Mutations in an antibody Fv modelled against a bacterial heavy-metal-associated domain-containing protein

Target sequence: MKENNISRYAEKKENALMETVVLKVSGMETEKDPKKVRRAAKQFEGVSKVTVNQETGEVEVGFEPPATLNVIKLAIEEEGFTVSE

Starting Fv, with the heavy chain (HC) and light chain (LC) each numbered sequentially: VH: EVQLQESGPSLVKPSQTLSLTCSVTGDSITSKYWSWIRKFPGNKLEYMGYILRKGKAKYHPSLKSRISITRDTSKNQYYLQLNSVTTEDTATYYCASVMPFVWGAGTTVTVSS VL: DIVLTQSPATLSVTPGDSVSLSCRASQSVGRLLHWYQQKSHESPRLLIKYASQSASGIPSRFSGSGSGTDFTLSINSVETEDFGMYFCQQDYWGPVTFGGGTKLEIK

Predicted starting complex, target first:
């Protein structure tokens, strides 16, 4: 209910056009790896928020144009991590 | 403003390797991701692969066994090699930047005896 | 891979008609769906980005709508220069993929 309302609200305010997605990232073994993931994802214009939970592997990404989820995924993978949905 | 230009042979024999060059001006090749895309007779478009900012390549799974995408940063160029071509590889080949997608002019390659 | 299905394959119209082209994605792509026009012997030309934003220099008769899986390109009052191929493209997840295209041709 609440999650659905927030999602519809974000779409109704399409002028912001922000999407939020949680990625599953594995391979974060060292203390420095969350920072590498965060830096990789934030390098793109349009990425506004990256929150990394190293214990769960969940990486929450807020983004809007011109950023795309695909380039964010590719950047994290280029650093040596594995990304699933 | 980024500009891309493809170059290479227009005719390649079956079983040979197709090699193309993309020359980039207006930006450093290390600042973006770059792709190869082809358009078959009949207008079907196929993404082939990327080369990423650190030089790692990612390929479409259907081509993975015979494709290579590389670059030369000193020349600001990146390259496509496609091994063991057949007549089904006849297409117009485009290089393109990623985010934003800016397309080269395209180069038509015919694979024929 | 995310499959984009465009319909119809061919659309025959008279200049002045208004038309809609459909693109359906096999899974949600959010708003990361783009439309290109390609005329014979030319590179693809970006028309609409992010489902509904006009690219620079694109005539106002072109508009886009949709999100998730169902997208529409609309051309209000087709002009003779508009005949050609139209492709949708997603940049949400996995390899970039393209629709099979819609040919807009003169009746």
């Amino acid at each position: 209910m609440k999650e659905n309302n927030i999602s519809r609200y974000a779409e109704k305010k399409e002028n912001a056009l922000m999407e939020t997605v949680v990625l599953k990232v594995s391979g974060m073994e060292t203390e420095k790896d969350p920072k590498k993931v965060r830096r990789a994802a934030k390098q793109f214009e349009g990425v506004s928020k990256v929150t990394v939970n190293q214990e769960t592997g969940e990486v929450e990404v807020g983004f809007e144009p011109p950023a795309t989820l695909n380039v964010i995924k590719l950047a994290i993978e280029e650093e040596g991590f594995t990304v699933s949905e | 403003e980024v500009q891309l230009q493809e170059s290479g042979p227009s005719l390649v024999k079956p079983s040979q390797t197709l090699s193309l060059t993309c020359s980039v001006t207006g930006d450093s090749i290390t600042s973006k991701y770059w792709s190869w895309i082809r358009k078959f007779p009949g207008n079907k478009l196929e993404y082939m692969g990327y080369i990423l900012r650190k030089g790692k390549a990612k390929y479409h799974p259907s081509l993975k066994s015979r494709i290579s995408i590389t670059r030369d940063t000193s020349k600001n160029q990146y390259y496509l090699q496609l091994n063991s071509v057949t007549t089904e590889d006849t297409a117009t080949y485009y290089c393109a930047s990623v985010m934003p997608f800016v397309w080269g002019a395209g180069t038509t390659v015919t694979v024929s005896s | 891979d995310i499959v984009l299905t465009q319909s119809p394959a061919t659309l025959s119209v008279t200049p002045g008609d208004s038309v809609s082209l459909s693109c359906r994605a096999s899974q949600s792509v959010g708003r990361l769906l783009h439309w290109y026009q390609q005329k014979s012997h030319e590179s693809p030309r970006l028309l609409i980005k992010y489902a509904s934003q006009s690219a620079s220099g694109i005539p106002s008769r072109f508009s886009g709508s949709g999100s998730g899986t169902d997208f529409t390109l609309s051309i209000n009052s087709v002009e003779t220069e508009d005949f050609g191929m139209y492709f949708c493209q997603q940049d949400y997840w996995g390899p970039v993929t393209f629709g099979g295209g819609t040919k807009l041709e003169i009746k």

All structures and binding effects described here were predicted by computation, and none is an experimental observation.

1. The first variant changed Y to F at HC position 50 and D to S at LC position 91. Predicted affinity fell sharply relative to the starting design, which remained the template. HC Y50 had hydrogen-bonded to target N70 and rested on L74, while LC D91 had met target T68 through packing and a backbone hydrogen bond. Phenylalanine lacks the tyrosine hydroxyl, and serine is shorter and uncharged. The variant could not be placed reliably on the target, so neither loss could be singled out.

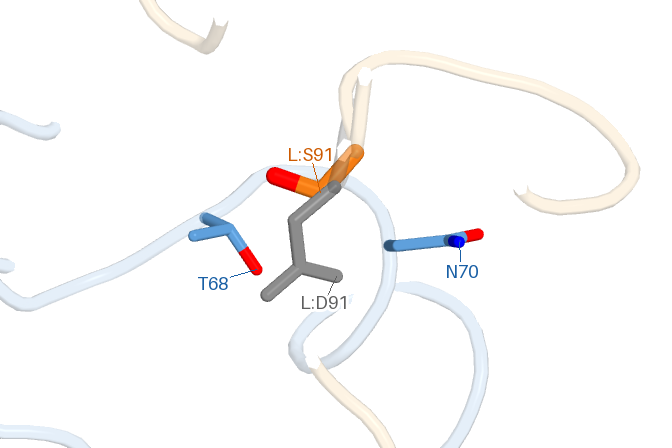
D to S at LC position 91 near target T68 and N70, with the old side chain gray, the new one orange and target residues blue. Dashes in these pictures mark polar contacts in a single prediction; the discussion ignores those that don't recur across predictions.

2. Mutating K to V at HC position 58 and M to I at HC position 99 left predicted affinity about unchanged, and the template was kept. HC V58 still touched target L74 but could not form the lysine's salt bridge with E77. In CDR-H3, the shorter, branched I99 retained target P66 and V71 and gave up F44 and A67. LC D91 also lost its backbone hydrogen bond to target T68. These contacts appeared dispensable, although opposing effects could have cancelled.

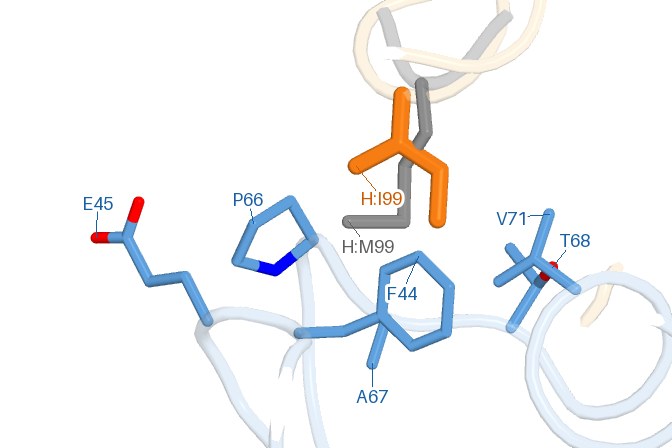
M to I at HC position 99, with target F44, P66, A67 and V71.

3. Y to R at LC position 50, combined with D to T at LC position 91, was computed to be strongly unfavorable and was discarded. In the template, LC Y50 of CDR-L2 lay against target P65 and P66 and hydrogen-bonded to the P66 backbone. A flexible, charged arginine may be a poor substitute for a flat ring on prolines. However, the LC D91 contact with target T68 was altered too, and no dependable pose emerged to separate the effects.

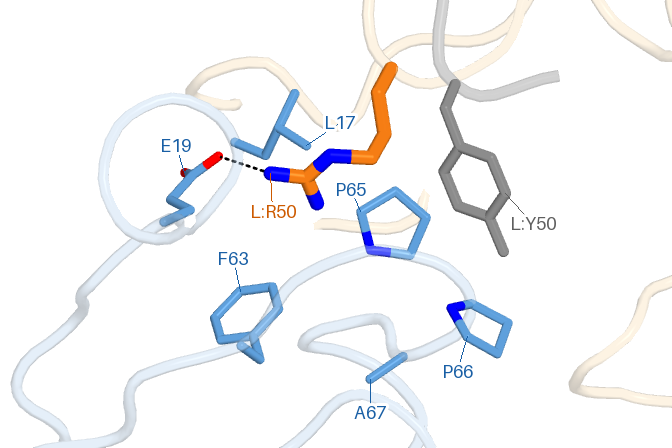
Y to R at LC position 50, beside target F63, P65, P66 and A67.

4. Changing Y to K at HC position 50 and D to E at LC position 91 was predicted to impair binding severely, so the template stood. The binding mode was too uncertain to assign new contacts. Lysine removed the ring that had covered target L74 next to N70, and glutamate extended the acidic side chain beside target T68. Preserving the negative charge was thus insufficient in this pairing.

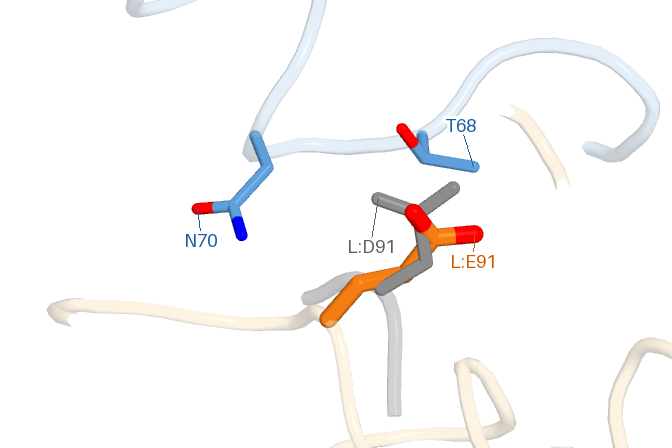
D to E at LC position 91, with target T68 and N70.

5. A variant with Y to S at HC position 33 and G to R at LC position 30 was far inferior by the score and was dropped. HC Y33 in CDR-H1 had covered a hydrophobic patch of target F44, V71, L74 and A75, which serine is too small to span. LC G30 had only grazed target E19. Loss of the ring was a plausible cause, but crowding by arginine could not be excluded without a credible model of the complex.

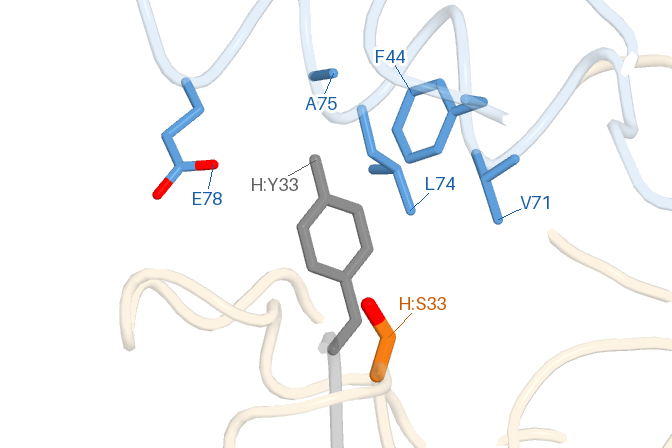
Y to S at HC position 33, facing target F44, V71, L74 and A75.

6. The single mutation Y to R at LC position 92 was computed to be roughly neutral and was not adopted. This CDR-L3 arginine still packed against target L69 and formed a salt bridge with E19, but the main-chain hydrogen bond to N70 disappeared. LC W93 also drew away from target L23 and L69, and LC D91 lost its backbone bond to T68. The new charge pair may have offset these losses.

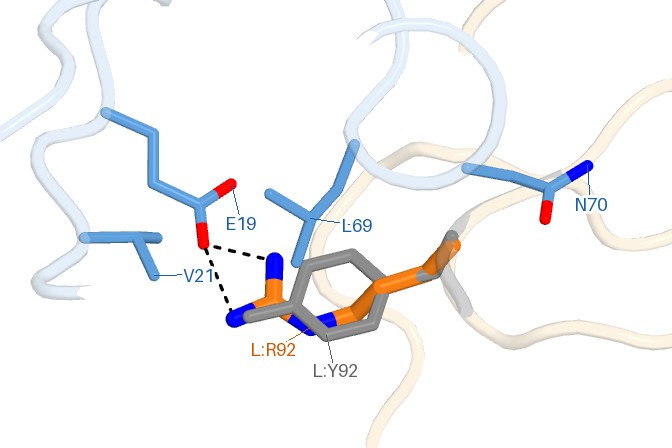
Y to R at LC position 92, among target E19, V21, L69 and N70.

7. Y to F at HC position 33 was predicted to improve binding, and this variant became the template. The ring kept the same partners, target F44, V71, L74 and A75. The tyrosine hydroxyl had made no hydrogen bond to the target, so removing it probably spared the cost of burying a polar group on a nonpolar surface. Nearby, HC R53 gained a salt bridge with target E78, while HC K58 left L74.

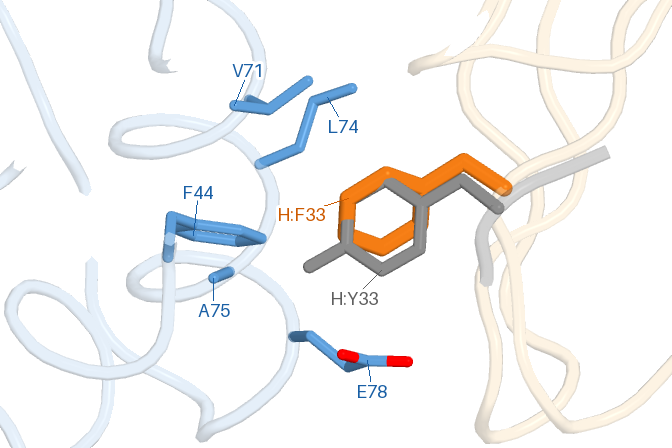
Y to F at HC position 33, with target F44, V71, L74, A75 and E78.

8. Predicted affinity fell when F to Y at HC position 33 was paired with M to Q at HC position 99, and the template retained F33 and M99. The restored tyrosine hydrogen-bonded to target E78 but no longer reached V71. HC Q99 bonded to the target P66 backbone and kept V71, while losing the methionine's packing on F44, P66 and A67. Added hydrogen bonds seemingly did not repay the lost nonpolar contact, though reversing variant 7 might alone explain the decline.

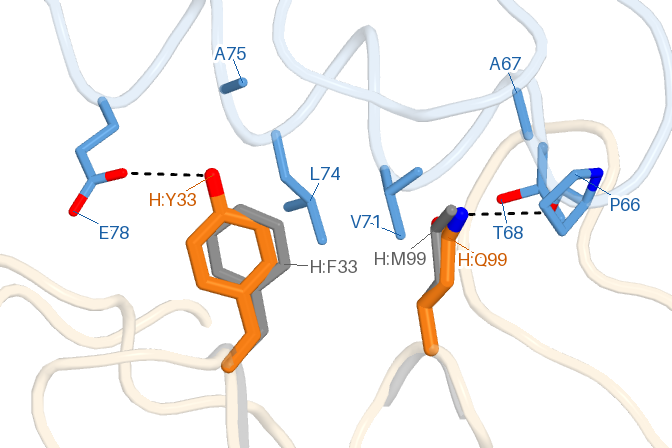
F to Y at HC position 33 and M to Q at HC position 99, with target P66, V71, L74, A75 and E78.

9. With L to D at LC position 32, predicted affinity held about level, and the template did not change. The leucine in CDR-L1 had packed against target F63 and T68. Aspartate kept T68, lost F63 and hydrogen-bonded to the backbone of L69, at the start of a target helix where exposed amides suit a carboxylate. It also sat near the like charge of target E19, which may have cancelled the benefit.

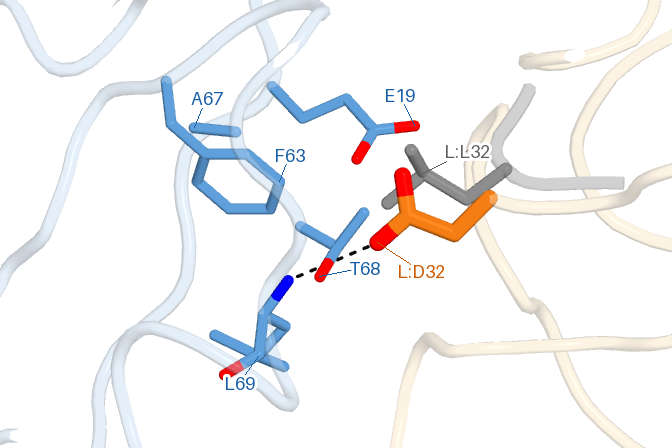
L to D at LC position 32, near target E19, F63, T68 and L69.

10. L to D at LC position 32 was then combined with Q to W at LC position 53. The pair was computed to be favorable, and both mutations entered the template. LC Q53 had scarcely reached target L17, whereas the broad indole of W53 lay on target P65 and P66. LC D32 again bonded to the target L69 backbone, now without the close approach to E19. LC R31 gained packing on target P65, and LC D91 and Y92 gained hydrogen bonds to target T68 and E19, respectively. Comparison with variant 9 pointed to tryptophan as the source of the gain, at least alongside D32.

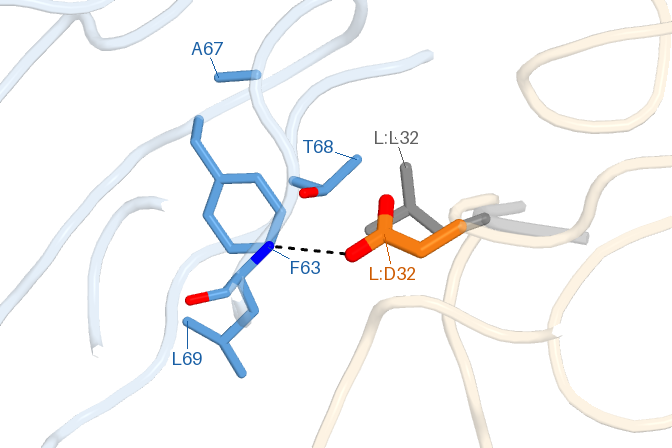
L to D at LC position 32, with target F63, A67, T68 and L69.

11. The combination of R to I at HC position 53 and D to A at LC position 32 was inferior by the score and was set aside. HC R53 in CDR-H2 had hydrogen-bonded to target Q43 and formed a salt bridge with E78, but isoleucine only brushed these polar residues. LC A32 kept target T68 without the bond to the L69 backbone, and LC D91 lost a hydrogen bond to T68. New backbone bonds from HC G55 and K56 to target E78 apparently did not compensate. Either mutation could have been responsible.

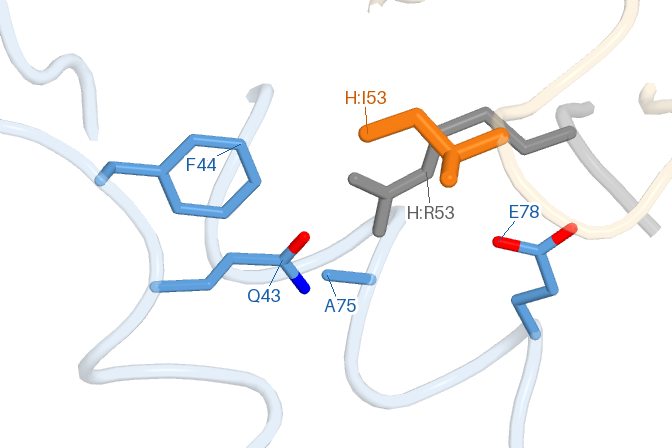
R to I at HC position 53, next to target Q43 and E78.

12. Y to G at LC position 92 caused a large fall in predicted affinity and was rejected. The tyrosine had packed on target E19 and L69, hydrogen-bonded to E19 and paired its main chain with that of N70. Glycine kept none of this and instead made a backbone bond to target R8, suggesting a shifted pose. Since arginine had been tolerated in an earlier template, the position probably needed a side chain large enough to reach target L69.

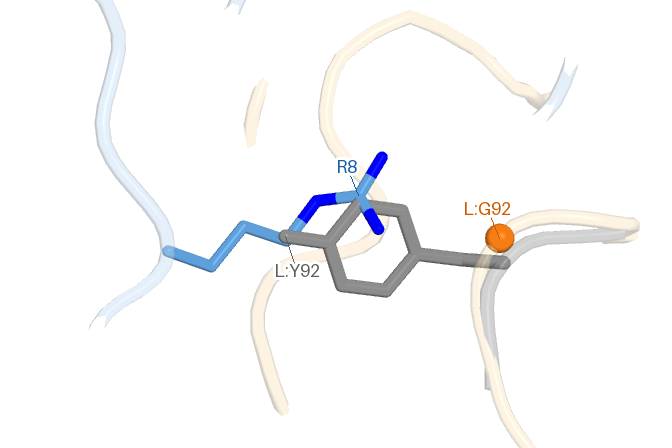
Y to G at LC position 92 with target R8, the previous binder superimposed on the new pose.

13. G to A at LC position 30, together with Y to F at LC position 92, was superior by the score and gave a new template. The added methyl of LC A30 packed against target E19. LC F92 gave up E19 but contacted a hydrophobic cluster of target V21, F63 and L69, preserving the main-chain bond to N70. Both changes plausibly tightened packing on the target's strands, but their contributions were not separated.

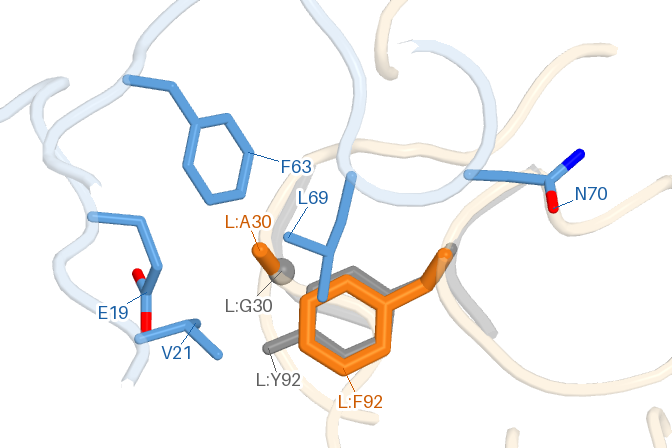
Y to F at LC position 92 and G to A at LC position 30, with target E19, V21, F63, L69 and N70.

14. Mutation of L to N at HC position 52 and R to K at HC position 53 was computed to be highly unfavorable, leaving the template in place. No trustworthy complex was obtained. Asparagine put a polar amide where leucine had leaned on target L74 and E78. Lysine kept the positive charge but lacked the guanidinium group suited to engaging both target Q43 and E78. Either change may have destabilized the CDR-H2 contact.

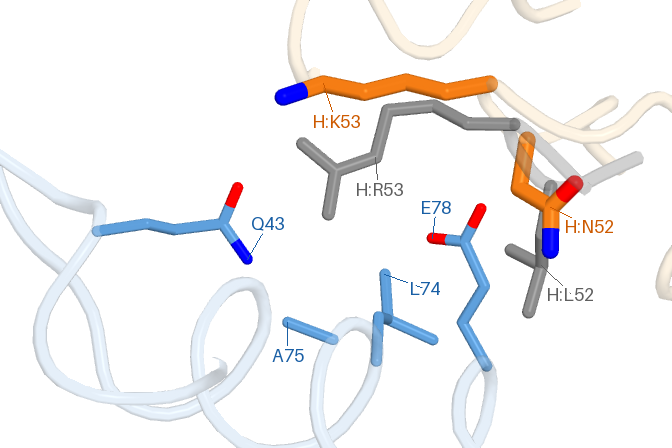
L to N at HC position 52 and R to K at HC position 53, beside target Q43, L74, A75 and E78.

15. Y to R at LC position 50 with D to L at LC position 91 was predicted to impair binding greatly and was not carried forward. LC R50 touched only target P65, abandoning P66 and T68. LC L91 retained the main-chain bond to target N70 but lost the aspartate's other hydrogen bonds and packing at T68 and N70. HC R53 also lost its salt bridge with target E78. Both mutations stripped contacts from the same stretch of the target, and their shares of the cost remained unknown.

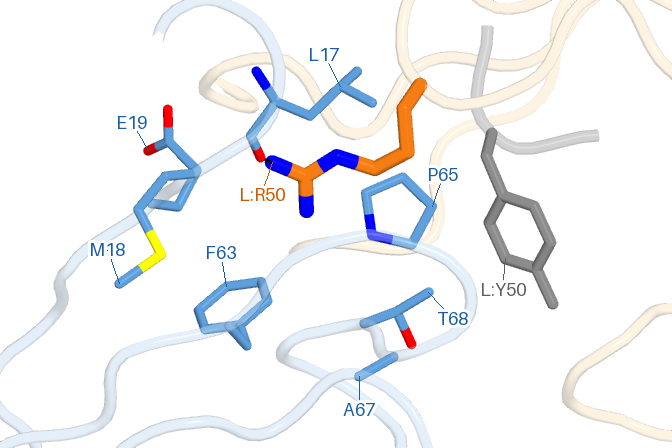
Y to R at LC position 50, with target F63, P65, A67 and T68.

Variant 13 was the best design overall, with a confidently modelled interface and predicted affinity far above that of the start. It carried Y to F at HC position 33 and, in the LC, G to A at position 30, L to D at position 32, Q to W at position 53 and Y to F at position 92.

Final sequence: VH: EVQLQESGPSLVKPSQTLSLTCSVTGDSITSKFWSWIRKFPGNKLEYMGYILRKGKAKYHPSLKSRISITRDTSKNQYYLQLNSVTTEDTATYYCASVMPFVWGAGTTVTVSS VL: DIVLTQSPATLSVTPGDSVSLSCRASQSVARDLHWYQQKSHESPRLLIKYASWSASGIPSRFSGSGSGTDFTLSINSVETEDFGMYFCQQDFWGPVTFGGGTKLEIK

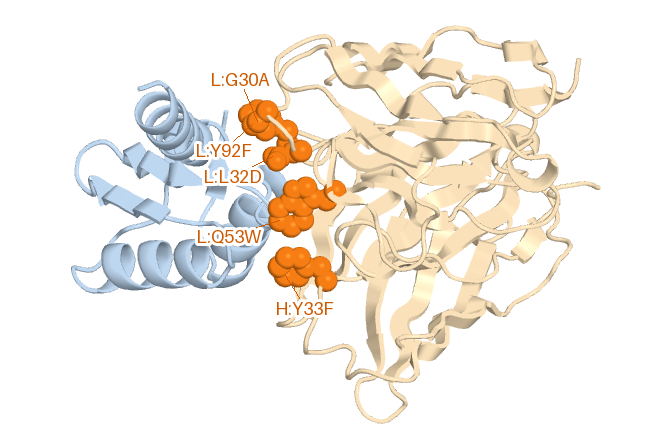
The final complex, with the target pale blue, the binder pale orange and side chains differing from the start as orange spheres.

The predictions favored aromatic side chains on the target's nonpolar surfaces: HC F33 on target L74 and A75, LC Y50 and W53 on P65 and P66, and LC F92 on V21, F63 and L69. The unmutated LC W93 covered target L23, K73 and V83. Polar groups suited target T68 to N70, which were met by LC D32, LC D91 and HC Y50. The acidic helix end, target E77 to E79, paired with HC R53, K54 and K58, although K58 appeared replaceable.

The predictions argued against glycine at LC position 92, and against tyrosine rather than phenylalanine at HC position 33. They also disfavored every variant that shrank HC residue 33 to serine, altered HC L52 or R53, or replaced either Y50 along with LC D91. Those mutations came only in pairs, so the evidence supported preserving these residues as a group without establishing a need for each one.